# Fitting a minibinder to RNA polymerase subunit sigma-24

How do you cover a hydrophobic surface while satisfying the charges around it? That is the problem at this site on RNA polymerase subunit sigma-24 from Exiguobacterium, where leucines and tyrosines on helices lie among arginines, lysine and glutamates. All structures and binding effects here are computed predictions, not measurements.

The target sequence, possibly a single domain, is: MEQRRRLVKRAQKGDEEAFITLMQHYESTLYGGALRMLRHEADVADVMQETVLLAYTKLHTLRDAEFLHTWLYRIMLNECHRLIRKRERETNVNGIIKETAVNDAYHLELDEAIHALAPMYREVVTLRYVMELTTREIADVLGTPEGTIKARLSRAREQLKQTYYRQERESV

The starting 63-residue binder is: MSIEKLIKKAKIKFKKSGSNPEEFIKFLSKFSSEGEIFYILLQLSDDIDDDVLVKLMRLVFSL

The predicted pose of the binder on its target:
Amino acid sequence: MEQRRRLVKRAQKGDEEAFITLMQHYESTLYGGALRMLRHEADVADVMQETVLLAYTKLHTLRDAEFLHTWLYRIMLNECHRLIRKRERETNVNGIIKETAVNDAYHLELDEAIHALAPMYREVVTLRYVMELTTREIADVLGTPEGTIKARLSRAREQLKQTYYRQERESV
Amino acid sequence: MSIEKLIKKAKIKFKKSGSNPEEFIKFLSKFSSEGEIFYILLQLSDDIDDDVLVKLMRLVFSL
């Protein structure tokens, strides 16, 4: 709130301690979002590092501290999209190298269901439920009408219900 | 306990607890896996206030 506004102002003036404090506040949410957007831990680490670097160099463009979280999450999301596109190009050039996701065998029914979603639905589920953006904020971040975001969330929940129903039966 | 009975139990508890997200997740965790809790929340999503659902889902993703 007011403390966040002061930290943003200080960081914009080059106060590195203020900047680090801001990033530490968002680190858990950024990591959780990137983890659900990407399949590889190395890519998650790369996105986290690049997001912090871009935030550092671009913080002066933020006009209102109230929008820091959506501004920052947009940077993270753009970096996720860049890596996803890079991976798709590498796979197409090198042929099909399909590996089972790391760590999916022991804890991650939930994460498996998220990663099984179409990218469009995975994105809105991640932004809404992992990163806690409102539907209006998601609409702003994605450049998509809020009504469309609400419809995507509804369809994503339905797809998740179907995915979970299959997993529950197999687990028995 | 069948998933259907678990959903009914969860619905009753949610109405009694007054929608405290942390208490509700703690209750479900006593007899439900992370994935089961997520599935229960999906089934109840139309009956739960959207802002409360977001907090509940965030708690599940933090487990």

The binder's helix 3 lies against target L110, L160 and Y164, and its helix 4 against target R128, Y129, V130 and E132. Each mutant is built on and compared with the reference, the best design so far.

## 1. K11E

Should the binder carry K11E, its predicted affinity rises. Neither side chain at this helix 1 position keeps steady contact with the target, so the interface does not explain the gain. K11E enters the reference.

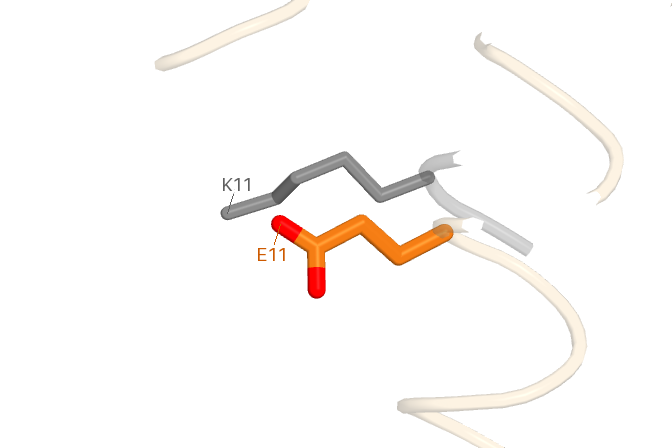
K11E has no target residue near enough to draw; close-ups show old side chains in gray, new ones in orange and target residues in blue. Dashes in these pictures mark polar contacts in a single prediction; some don't hold up in repeat predictions, and the text doesn't count them.

## 2. Y39M

If the binder is given Y39M, it is expected to bind worse. In helix 3, the tyrosine rests against target K161 and Y164. Methionine keeps Y164 but trades K161 for Y165, to which binder Q43 now hydrogen-bonds. The flat ring may fill this space better in the present setting, and it stays.

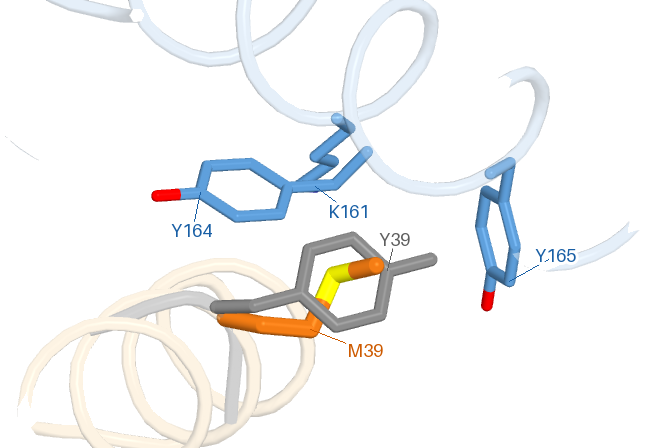
Y39M with target K161, Y164 and Y165.

## 3. Y39M/L42V

For Y39M/L42V, predicted affinity falls relative to the reference. M39 now meets target L160 and Y164, while the smaller V42, also in helix 3, keeps leucine's partners: target R157, L160 and K161. Binder I3 reaches target Y164, but binder F61 loses its backbone hydrogen bond to target R36. Valine does not rescue the methionine, and both edits are dropped.

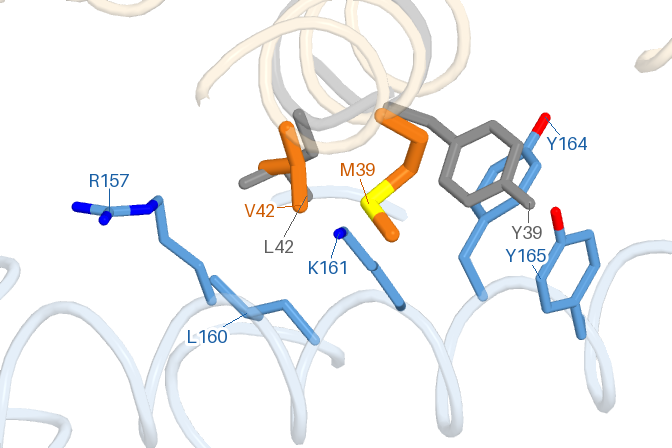
L42V and Y39M with target R157, L160, K161 and Y164.

## 4. I3M/G35Y

With I3M/G35Y, modelled affinity rises. In helix 3, glycine offers only a backbone hydrogen bond to target Y164. Tyrosine covers target L108, L110, A113 and Y164 and hydrogen-bonds to the backbone of L160 and Y164. In helix 1, M3 touches target Y164 where isoleucine touched E168.

Burying more nonpolar surface plausibly outweighs small contact losses at binder L42 and L53, though neither edit is tested alone. Both are kept.

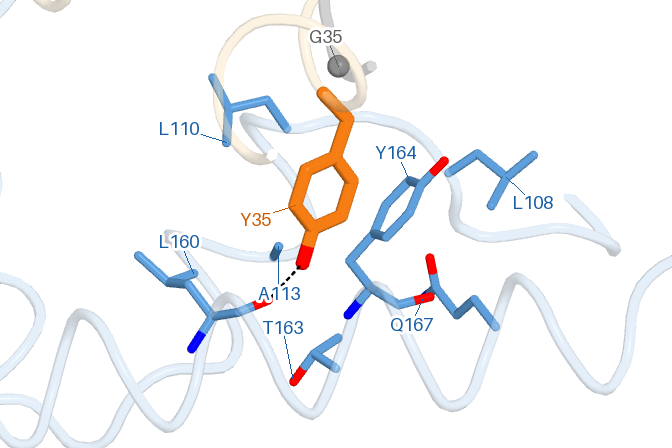
G35Y with target L108, L110, A113, L160 and Y164.

## 5. E34Q/Q43F

Given E34Q/Q43F, the binder is predicted to bind better. Both helix 3 positions previously only graze the target. Now Q34 settles against target L110, and F43 against K161, Y164 and Y165. Binder Y35 exchanges target L110 and A113 for E109 and a hydrogen bond to Q167.

A neutral amide may be easier to place beside leucine than a carboxylate, and phenylalanine suits the tyrosine rings and lysine's hydrocarbon stem. The pair joins the reference with the credit undivided.

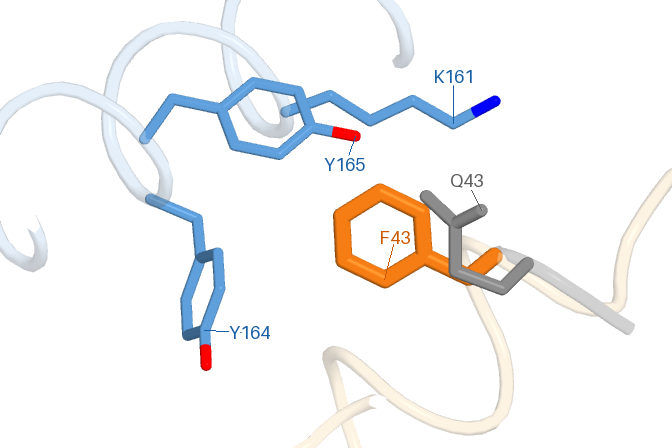
Q43F with target K161, Y164 and Y165.

## 6. Q34K/F61I

For Q34K/F61I, predicted affinity falls sharply. Binder F61, in helix 4, spans target L110, I114, Y129 and V130. Isoleucine gives up L110 and I114, though its backbone hydrogen-bonds to target R36. K34 still touches L110 but brings a positive charge near that same arginine. Lost burial and repulsion could both contribute, and the reference stands.

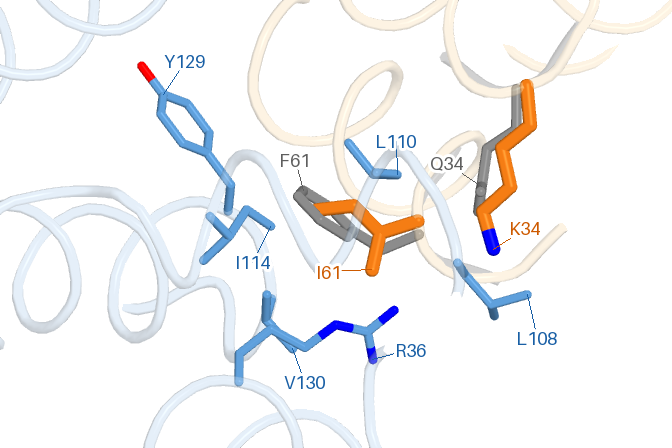
F61I and Q34K with target R36, L110, I114, Y129 and V130.

## 7. Y39Q/D50E/R58Y/F61Y

Should the binder carry Y39Q/D50E/R58Y/F61Y, its computed affinity drops steeply. Q39 keeps a hydrogen bond to target L160's backbone but loses the nonpolar contact with that residue. In helix 4, E50 preserves the salt bridge to target R128, while Y58 forfeits arginine's salt bridge to target E132 and its hydrogen bonds to T29 and the V130 backbone.

Y61 trades target Y129 for R36 and brings a hydroxyl to a greasy patch. No single cause can be separated out, and nothing is kept.

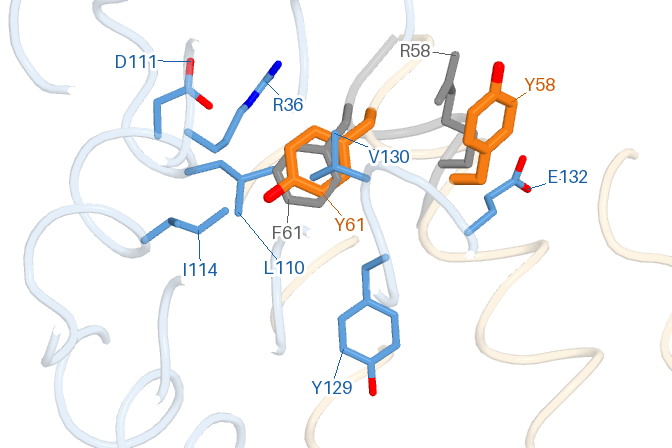
F61Y and R58Y with target R36, L110, I114, Y129, V130 and E132.

## 8. L53F/R58E

If the binder is given L53F/R58E, it is predicted to bind worse. In helix 4, F53 touches target Y129 just as leucine does. E58 gains a backbone hydrogen bond to Y129 but replaces the salt bridge to target E132 with a like-charge encounter. That repulsion is the likelier cause, and the reference is unchanged.

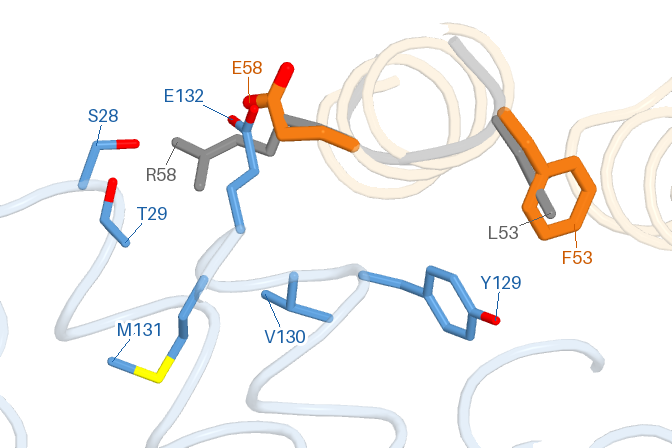
R58E and L53F with target T29, Y129, V130 and E132.

## 9. F38I/L42Y

For F38I/L42Y, predicted affinity falls far below the reference, and the binder cannot be placed reliably. In the reference, helix 3 residues F38 and L42 share target L160, with F38 also reaching L110. Shrinking one and enlarging the other may spoil that fit, but there are no trustworthy new contacts to check. Both edits are discarded.

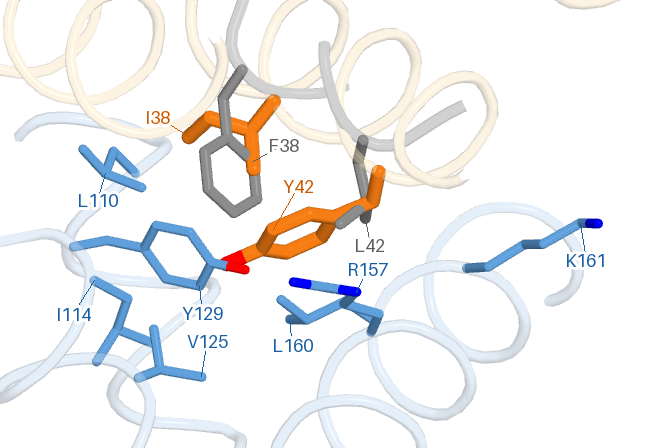
L42Y and F38I with target L110, R157, L160 and K161.

## 10. Y35L/F38H/Y39L/K55V

With Y35L/F38H/Y39L/K55V, modelled affinity drops heavily. L35 and L39 keep only target Y164, losing the tyrosines' hydrogen bonds. H38 hydrogen-bonds to Y164 but lets go of target L160, and V55 in helix 4 loses a glancing contact with target E132.

The binder shifts, and new polar contacts, including a salt bridge from binder D46 to target K161, apparently cannot replace the large rings of helix 3. None of this carries forward.

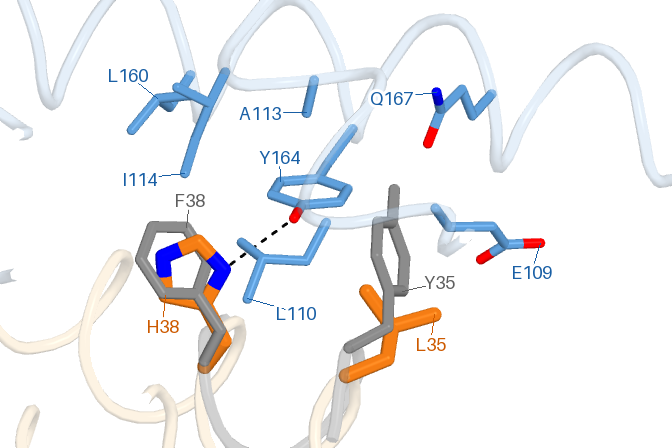
Y35L and F38H with target E109, L110, L160, Y164 and Q167.

## 11. Y35N/F38Y

Given Y35N/F38Y, the binder is expected to bind worse. N35 hydrogen-bonds to the backbone of target L108 and L110 but abandons Y164 and Q167. Y38 keeps L110 and loses target L160, as does binder Y39 when the binder repositions. Fresh hydrogen bonds again seem a poor exchange for nonpolar coverage, and the reference holds.

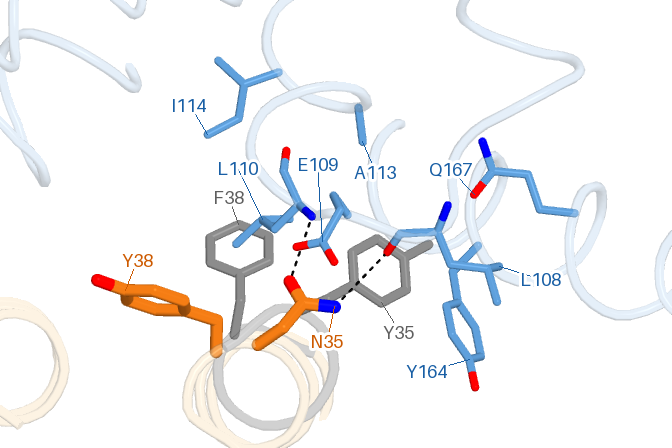
Y35N and F38Y with target L108, E109, L110, Y164 and Q167.

## 12. F31I/Y39M/L42V/R58A

For F31I/Y39M/L42V/R58A, predicted affinity rises. Position 31, in helix 2, has no steady target contact before or after. M39 and V42 retain their nonpolar partners, although the hydrogen bond from position 39 disappears. A58 still touches target E132 but gives up arginine's salt bridge and hydrogen bonds, so these are evidently dispensable here.

Binder Y35 regains target L110 and A113, and binder F38 adds I114, suggesting that helix 3 seats better. Y39M/L42V fared worse in mutant 3, so its effect probably depends on the accompanying edits or on newer neighbors such as Y35 and F43. All four edits enter the reference.

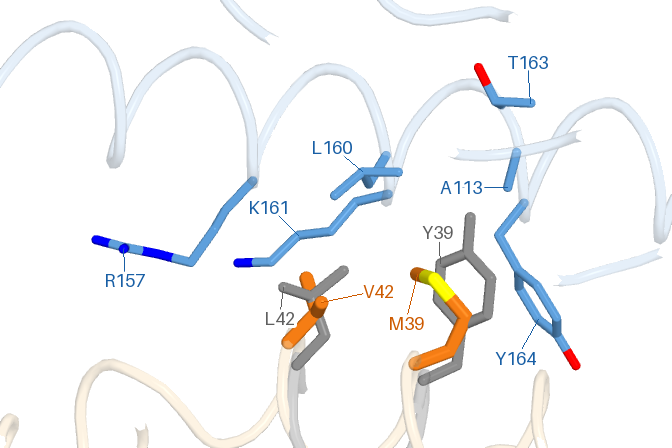
Y39M and L42V with target R157, L160, K161 and Y164.

## 13. M3I/F38K/F43Y/V54I

Should the binder carry M3I/F38K/F43Y/V54I, its predicted affinity plunges, and no dependable binding arrangement emerges. F38K is the chief suspect, since it puts a charge where the ring meets target L110, I114 and L160. However, the other edits also alter contact residues: M3 and F43 at target Y164, and V54 in helix 4 at target R128, Y129 and E132. The set is dropped.

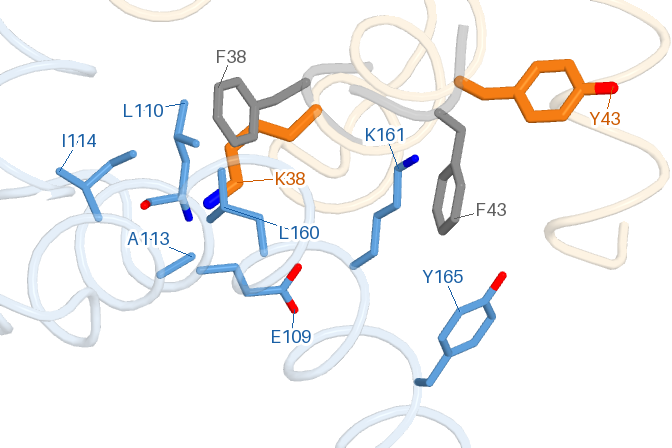
F38K and F43Y, laid onto the earlier design's pose, with target L110, I114, L160, K161 and Y165.

## 14. M3H/M57D/F61I/L63S

If the binder is given M3H/M57D/F61I/L63S, it is predicted to bind much worse. The binder moves, leaving I61 with only target E132 in place of phenylalanine's broad hydrophobic patch. D57, in helix 4, swaps methionine's contact with target Y129 for a salt bridge to R128. H3 adds hydrogen bonds near target Y164, and terminal position 63 stays clear of the target. The polar gains seem unable to offset the lost burial, so the reference remains.

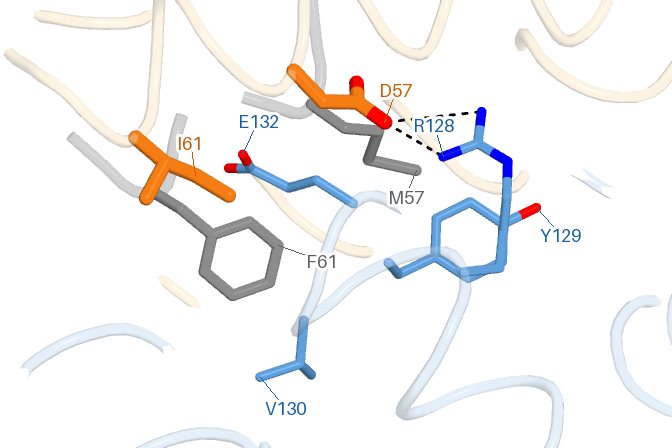
F61I and M57D, with the old binder laid onto the new pose, beside target R128, Y129, V130 and E132.

## 15. Y35M/F38I/F43Y/S45W

For Y35M/F38I/F43Y/S45W, computed affinity falls drastically, and the binder's placement is too uncertain to interpret. The edits remove the helix 3 rings covering target L110, add a hydroxyl at position 43, and put a bulky indole where serine hydrogen-bonds to target R157. Any of these could matter, and none is kept.

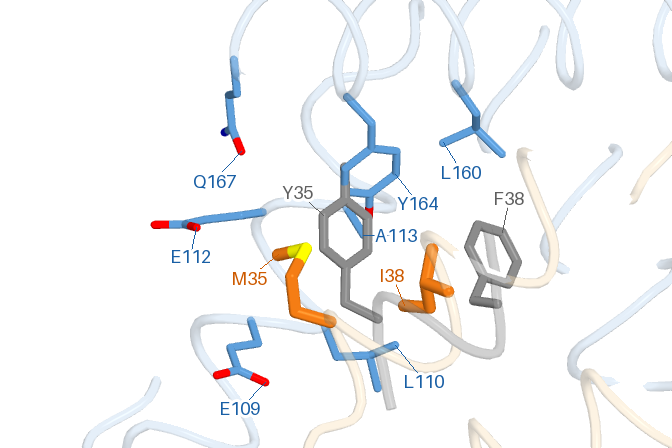
Y35M and F38I with target E109, L110, A113, L160 and Y164.

## 16. S29K/S62R

With S29K/S62R, predicted affinity holds about level. Neither serine steadily contacts the target, nor does K29 in helix 2. R62, in helix 4, forms a salt bridge with target E132, perhaps too exposed to water to add much. The reference is retained.

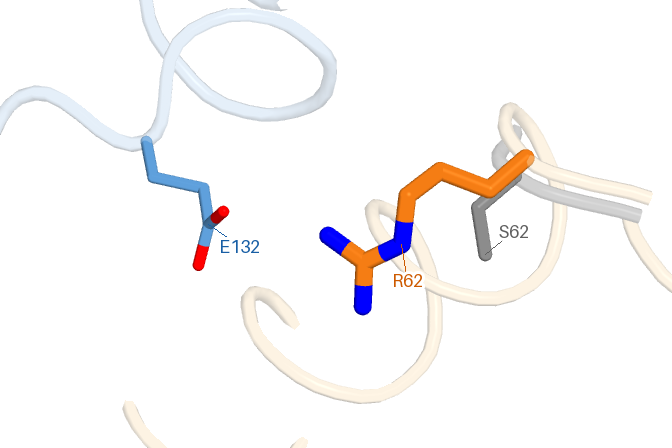
S62R with target E132.

## What this target wants from a binder

The best design is mutant 12, predicted to bind far better than the start through a confidently modelled interface. It carries I3M/K11E/F31I/E34Q/G35Y/Y39M/L42V/Q43F/R58A.

Its sequence is: MSMEKLIKKAEIKFKKSGSNPEEFIKFLSKISSQYEIFMILVFLSDDIDDDVLVKLMALVFSL

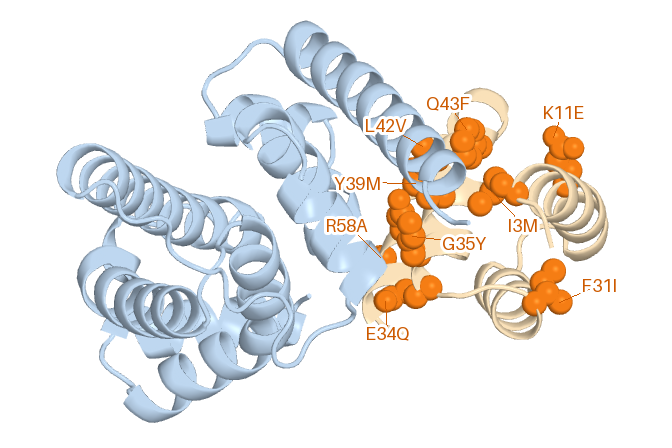
The final complex, with the target pale blue, the binder pale orange and side chains that differ from the start as orange spheres.

The predictions favor broad hydrophobic coverage from two helices. On binder helix 3, that means Y35 across target L110, A113 and Y164, F38 against L110, I114 and L160, and F43 against K161, Y164 and Y165. Between these rings, M39 and V42 suit the final setting, though not the earlier one. Neutral Q34 and helix 1's M3 cover the edges, and S45 hydrogen-bonds to target R157.

On binder helix 4, the predictions favor F61 over target L110, I114, Y129 and V130, with nonpolar L53, V54 and M57 around Y129. Acidic D50 and D51 pair with target R128, whereas a salt bridge to target E132 appears optional.

Avoid putting like charges near target R36 or E132, and avoid trading nonpolar burial for polar contacts. Above all, be wary of replacing binder Y35, F38 or F61. Every mutant that does so is predicted to bind worse, although each also carries other edits.